# A minibinder interface with an L7Ae family protein

## The starting design

The starting design is a 66-residue, three-helix minibinder set against a ribosomal L7Ae/L30e/S12e/Gadd45 family protein from Alicyclobacillus sp. SO9. All structures, and all gains, losses and neutral effects, are computational estimates rather than measurements.

Target sequence: MIGLARKAGKVSVGSTASFAAVTNRSANAGLLAVDAGGNTSKKFRDKCAFYNIPLLEVFSKEELGRACGRNEATLVTVNDPGFAAKLIEYSGEN

Starting binder sequence: SERRERIEEILDKAEKYGEDGNKKAAIKLLIAIAKFGNSEDYDELIKLFKEIEEEVKKEKAEEAAQ

Folding the sequences together gives this model.
């Protein structure tokens, strides 16, 4: 937990940044809004699967955006192994 | 430092939410810390933390009223 605070700022927000983080192998976990468009959802799911990135689909665009200080967000990636592991743990995806 | 200690307290709160079954609150708070848990964005983190705390309090109050 102590190291997590020092690694703050490791989040990509929005479609362009999130796809880039997955394809450049920076992303350790992805978040996809449950109300995202079907084409965007399929593309992001396929990319995360190809790169073996765990993907969470638990928030609306509004909820996901608010966590990032925005009105809404469709795609977000967490680009830190420690934060990503905790996100997966709390999601119950294990 | 004082800010680092505060951020660690907020991290502990995220862990408590996860242990208590408040999965959405725990995950939202972790995302906020990952994005804003540095000295330059500290005020935004505190704002988001307070918003999440209020959401949890509202949910508990609504459950108790039912």
């Amino acid at each position: 937990m102590i190291g997590l605070a020092r690694k703050a700022g490791k989040v990509s927000v929005g479609s362009t940044a999130s796809f880039a983080a997955v394809t450049n192998r920076s992303a350790n976990a992805g978040l996809l809004a449950v109300d995202a468009g079907g084409n965007t959802s399929k593309k992001f799911r396929d990319k995360c699967a190809f790169y073996n990135i765990p993907l969470l689909e638990v928030f609306s665009k509004e909820e996901l955006g608010r966590a990032c200080g925005r009105n809404e967000a469709t795609l977000v990636t967490v680009n830190d192994p420690g934060f990503a592991a905790k996100l997966i743990e709390y999601s119950g995806e294990n | 430092s004082e800010r680092r200690e505060r951020i660690e307290e907020i991290l502990d709160k995220a862990e408590k939410y996860g242990e208590d079954g408040n999965k959405k609150a725990a995950i939202k708070l972790l995302i906020a810390i990952a994005k804003f848990g540095n000295s330059e964005d500290y005020d935004e983190l505190i704002k988001l933390f307070k918003e999440i705390e209020e959401e949890v309090k509202k949910e508990k109050a609504e459950e108790a009223a039912q």

The binder's helix 2 supplies most of the interface. Its A26, I27, L30, I31, I33 and A34 cover a largely hydrophobic surface that includes target L31, F59, A67, F83, L87 and Y90, while its K35 and F36 lie against target V11, V13, C68 and G69. Salt bridges join binder K24 to target E63 and binder E51 to target R66.

Each round applies a few swaps to the parent sequence, the best design so far, and is judged against it.

## The two ends of helix 2

In round 1, under E8→K and A34→V, predicted affinity falls sharply. Binder position 8, in helix 1, makes no stable target contact in either form. In helix 2, A34 rests on target F83, and valine also reaches target K10 and V11. The branched side chain may crowd this site, although the charge reversal at position 8 could contribute.

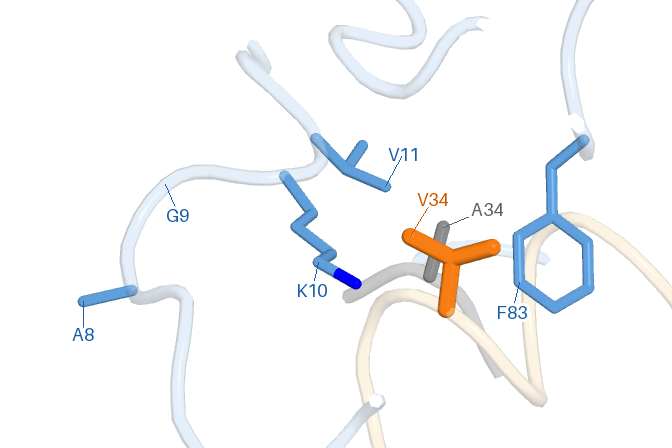
A34→V is shown near target K10, V11 and F83, with the old side chain gray, the new one orange and target residues blue. These views use one predicted model apiece and draw its polar contacts as dashes; the text follows the consensus of the predictions, so the two can differ.

The round 2 variant, K23→F with K24→W, is predicted to be strongly affinity-lowering. Originally, binder K23 lies on target Y90, and binder K24 meets target F59 and E63. The variant adopts a different pose, with the phenylalanine near target V11, A67 and C68 and the tryptophan on target F83, K86 and L87. The new rings plausibly compete for the surface that the rest of helix 2 normally covers.

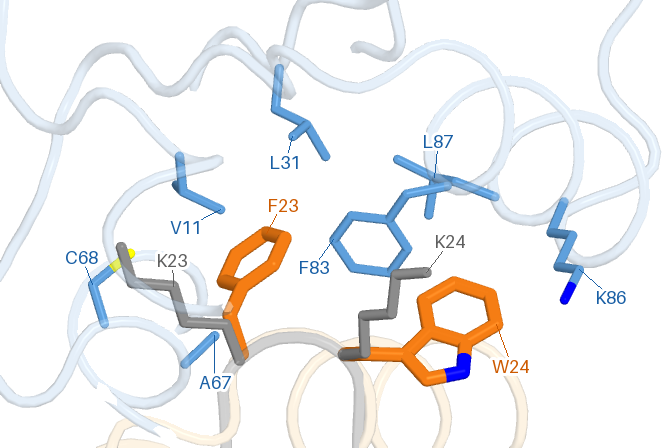
K23→F and K24→W appear near target V11, A67, F83 and L87, with the old binder superimposed on the new pose.

For A34→S with K35→Y in round 3, the prediction is a large reduction in affinity. Serine only grazes target F83 and the stretch from A8 to V11, while tyrosine keeps the lysine's contacts with target V11, V13 and C68. A hydroxyl may be poorly accommodated where alanine meets an aromatic ring.

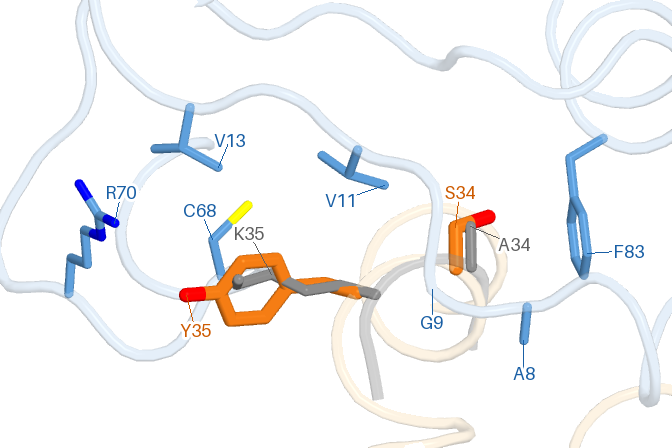
A34→S and K35→Y are shown with target V11, V13, C68 and F83.

In round 4, the computed effect of L11→F and K35→Y on binding is unfavorable. Binder L11, in helix 1, brushes target F83, whereas phenylalanine settles on target L4. Tyrosine again keeps the lysine's partners. The loss is milder than in round 3, consistent with a cost from serine there, but the tyrosine is never tested alone.

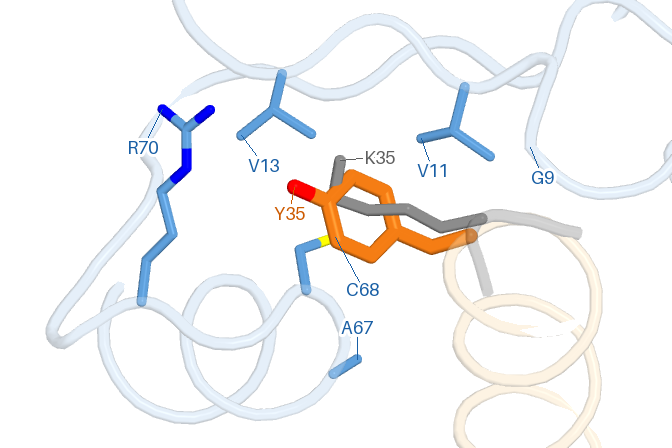
K35→Y is shown beside target V11, V13 and C68.

## The surface around target F83 and Y90

In round 5, under I10→L, L30→I and E44→M, predicted affinity moves upward, and this variant becomes the parent sequence. In the middle of helix 2, I30 retains leucine's contacts with target F83, K86, L87 and Y90. Binder position 10 in helix 1 still has no lasting contact, and position 44 in helix 3 still skims target G69. These contacts do not explain the gain, which cannot be assigned to any one swap.

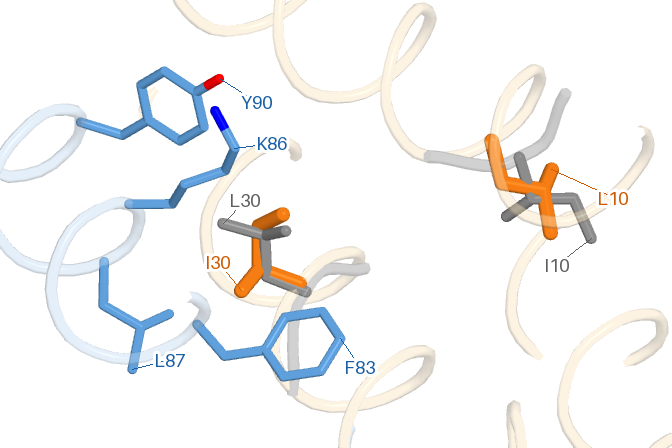
L30→I and I10→L are shown with target F83, K86, L87 and Y90.

The round 6 variant, K23→M with I27→F, is modelled as binding much more weakly. Binder position 23 shifts from target S91 to Y90. At binder position 27, phenylalanine keeps isoleucine's partners, target F59, L87, Y90 and S91, and extends to target L56 and V58. The wider reach may reflect a ring too large for a site that isoleucine already fills.

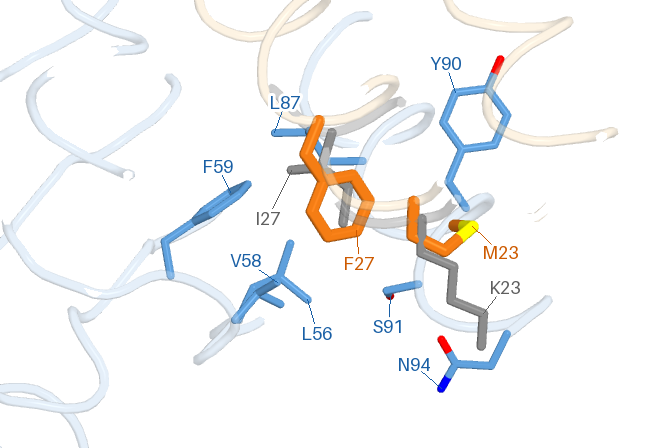
I27→F and K23→M appear among target L56, V58, F59, L87 and Y90.

For A14→M, A34→Y and E51→Y in round 7, the prediction is a steep loss of affinity. In the parent sequence, these binder positions respectively graze target Y90, rest on target F83 and pair with target R66. The variant cannot be placed reliably, so its contacts are unknown. Tyrosine overfilling the alanine site would fit the earlier result with valine.

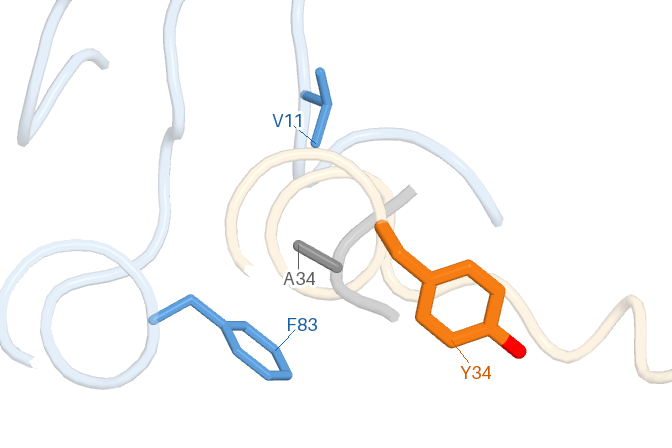
A34→Y is shown near target V11 and F83, with the variant superimposed on the earlier design's pose.

## The flanking helices and target R66

In round 8, the expected effect of E15→T, K23→L and E51→R on binding is strongly unfavorable. Binder T15, in helix 1, turns a glancing contact with target Y90 into a hydrogen bond, while binder L23 only brushes that ring, in place of lysine's contact with target S91. In helix 3, R51 replaces the salt bridge to target R66 with a like charge, and binder L48 loses its contact with R66. Repulsion is a likely contributor.

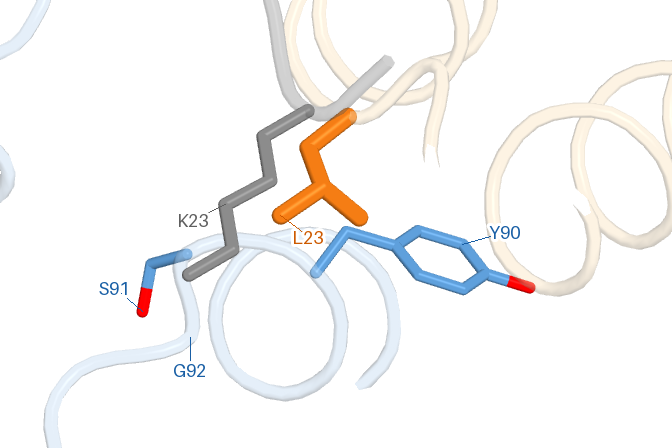
K23→L is shown beside target Y90, S91 and G92.

In round 9, under E15→R and L48→D, modelled affinity drops far below that of the parent sequence. Binder R15 lies more fully on target Y90, but binder A26 and I27 lose that ring. In helix 3, L48 rests against target R66 and G69, whereas aspartate holds no stable contact. Although opposite in charge to R66, it may be too short and polar to replace leucine's packing.

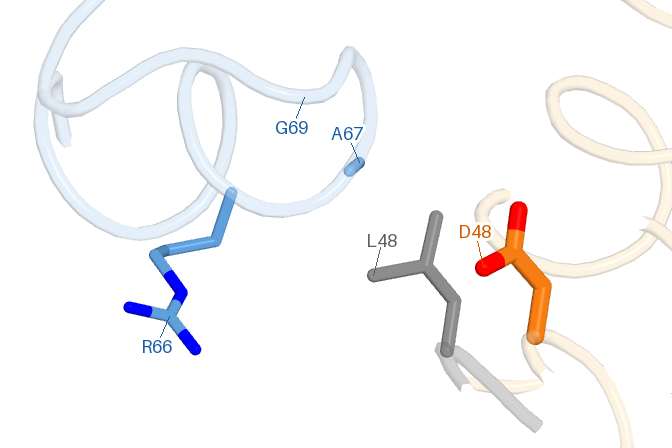
L48→D is shown with target R66, A67 and G69.

## The second half of helix 2 and its surroundings

The round 10 variant, carrying L11→Q, I31→L and F36→M, is predicted to be far weaker in binding. Binder position 11 still just grazes target F83. Leucine at binder position 31 keeps target L31 and A67 and adds C68, but methionine gives up the phenylalanine's hold on target C68 and G69. Binder K28 also leaves target A67. Losing the flat aromatic surface may loosen this end of the helix.

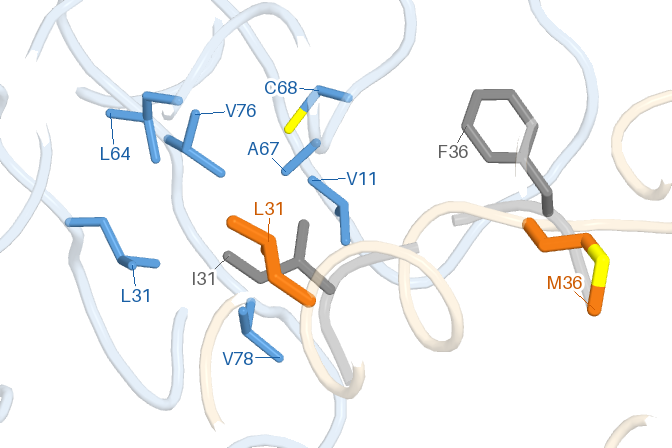
I31→L and F36→M appear near target V11, L31, A67 and C68.

For I33→V, A34→Y and F36→N in round 11, the prediction is a severe reduction in affinity. The original residues cover target F83, C68 and G69, and no dependable pose emerges for the variant. Both designs with tyrosine at position 34 share this result, which suggests crowding, though each carries other swaps.

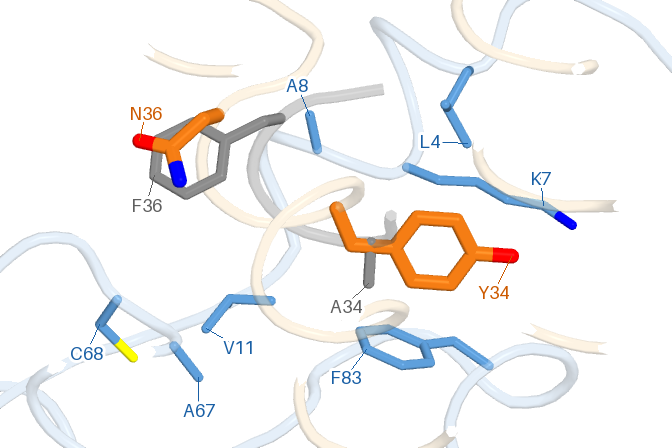
A34→Y and F36→N are shown with target A8, V11, C68 and F83.

In round 12, the computed effect of K23→N, I31→V and L48→F on binding is highly unfavorable. Binder N23 exchanges contact with target S91 for packing on Y90 and a hydrogen bond to its backbone. Binder F48 keeps target R66 and trades G69 for A67. Binder V31 meets target A67 and L87 but no longer reaches target L31, and binder I30 loses target F83. Binder R4 also approaches the like-charged target R6. An underfilled center and new repulsion could both matter.

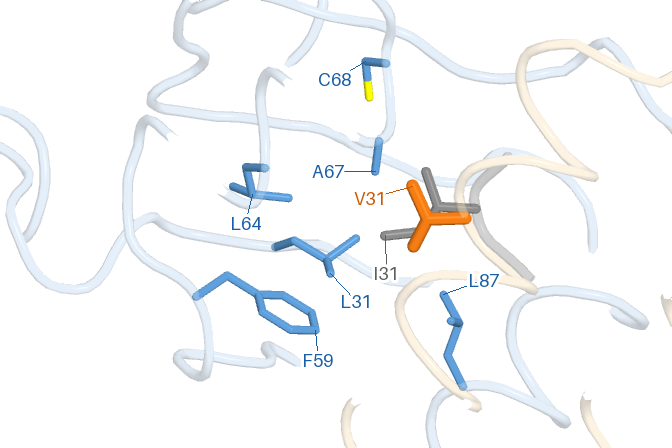
I31→V is shown among target L31, A67 and L87.

In round 13, under L11→Y, I33→W and E51→L, expected affinity falls steeply. In the parent sequence, binder I33 sits on target F83, with binder L11 at the fringe of that ring. The variant's placement is too uncertain to assign contacts. Two bulky aromatics may not fit here, and leucine cannot replace the salt bridge to target R66.

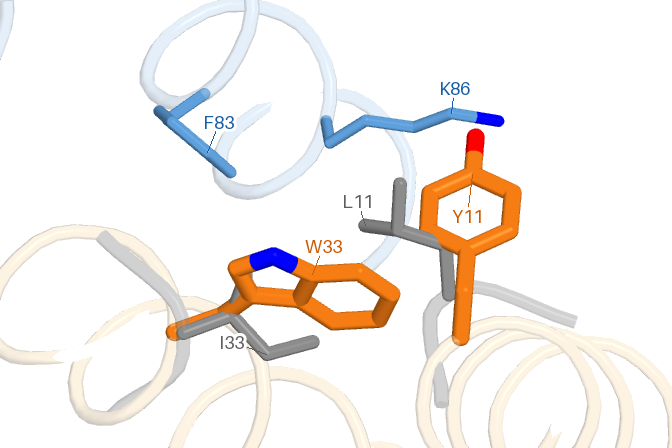
I33→W and L11→Y appear beside target F83 and K86.

The round 14 variant, with I33→L, S39→M and E51→G, is predicted to be affinity-lowering. Binder L33 preserves contact with target F83, and binder loop position 39 has no stable partner before or after. Glycine removes the salt bridge to target R66, which also loses contact with binder L48. That loss, along with glycine's poor helix propensity, is a plausible cause.

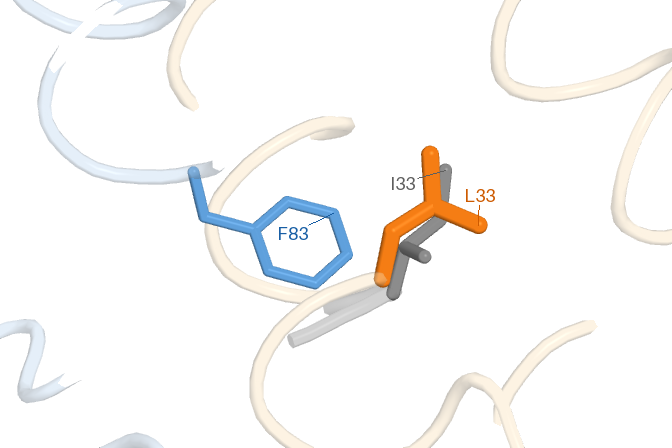
I33→L is shown against target F83.

## The interface rim and the middle of helix 2

For G18→A with N38→D in round 15, the prediction is enhanced affinity, and both swaps join the parent sequence. In helix 1, G18 scarcely reaches target Y90, whereas alanine sets its methyl group against the ring and may also steady the helix. In the binder's loop, N38 has no stable contact, while aspartate lightly touches target K10, suggesting some charge attraction. Either swap or both may be responsible.

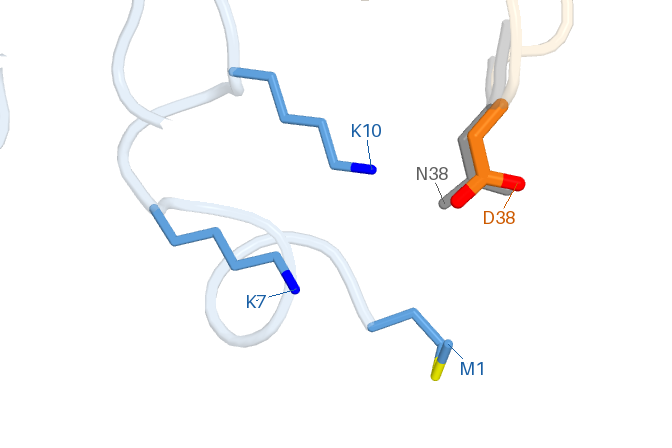
N38→D is shown near target M1, K7 and K10.

In round 16, the modelled effect of K28→I and I30→W on binding is strongly unfavorable. Binder I28 retains target F59 and A67 and adds E63. Binder W30 keeps isoleucine's partners and forms a hydrogen bond to the backbone of target F83, and new salt bridges link binder E15 and E55 to target K86 and R66. Although binder L48 leaves target G69, the contacts do not account for so large a loss. Tryptophan may be too bulky to let the helix seat well.

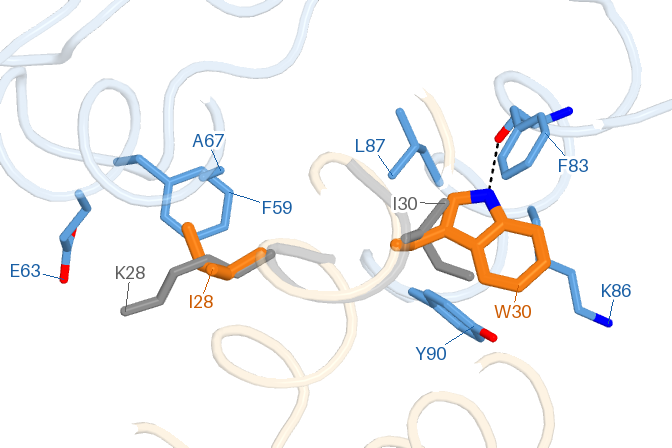
I30→W and K28→I are shown with target F59, E63, F83 and Y90.

In round 17, under D20→E, K35→E and L48→I, predicted affinity stays about level, and the parent sequence is retained. Binder position 20, in helix 1, remains without a stable contact. Binder E35 keeps target V11 but loses V13 and C68. Binder I48 meets target A67 instead of R66 and G69, while binder M44 takes up G69. Positions 35 and 48 appear to tolerate some change, unless opposing effects cancel.

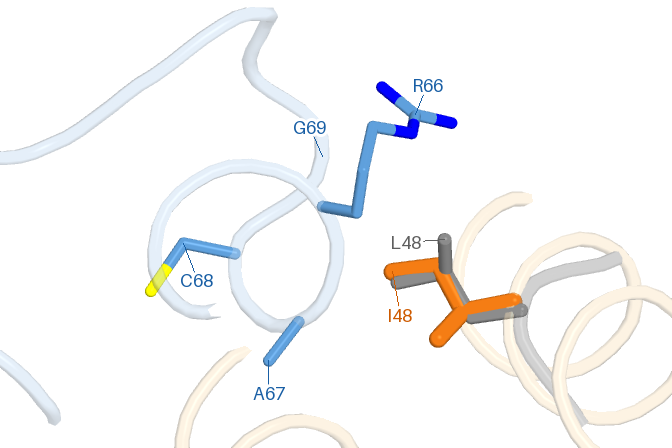
L48→I is shown beside target R66, A67 and G69.

## What the target wants from a binder

The best design is the round 15 variant, which carries I10→L, G18→A, L30→I, N38→D and E44→M. Its interface is modelled with confidence, and it is predicted to bind far better than the starting design.

Final binder sequence: SERRERIEELLDKAEKYAEDGNKKAAIKLIIAIAKFGDSEDYDMLIKLFKEIEEEVKKEKAEEAAQ

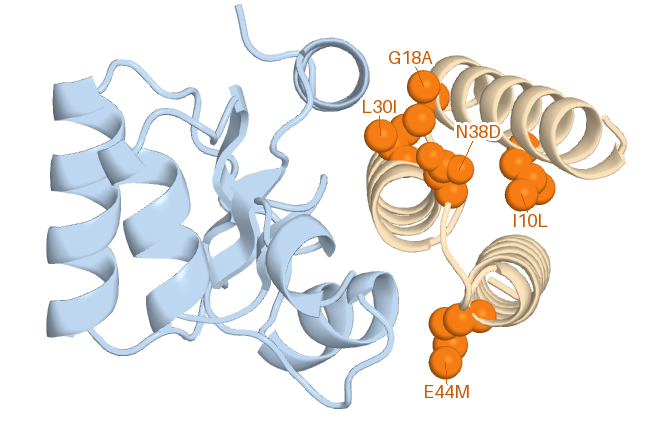
The whole final complex is shown with the target pale blue, the binder pale orange and the side chains that differ from the start as orange spheres.

The predictions favor a helix that presents medium-sized aliphatic side chains to the target's hydrophobic surface. Binder I27, I30, I31 and I33 form this core against target L31, F59, A67, F83, L87 and Y90. Alanine suits the close approaches, at binder position 34 against target F83 and positions 18 and 26 against target Y90. Binder F36 supplies an aromatic face for target C68 and G69.

At the rim, the predictions favor complementary charges, with binder K24 opposite target E63, binder E51 opposite target R66 and possibly binder D38 near target K10. The best designs keep lysine at position 23 and an aliphatic residue at 48, while position 35 appears to accept either charge.

The predictions disfavor variants that enlarge A34, put aromatics at positions 23, 24, 27, 30 or 33, or give up I31, F36 or E51. Because these swaps all come in combinations, each preference is an inference. Overall, the modelled interface appears to reward a close fit more than added bulk or extra contacts.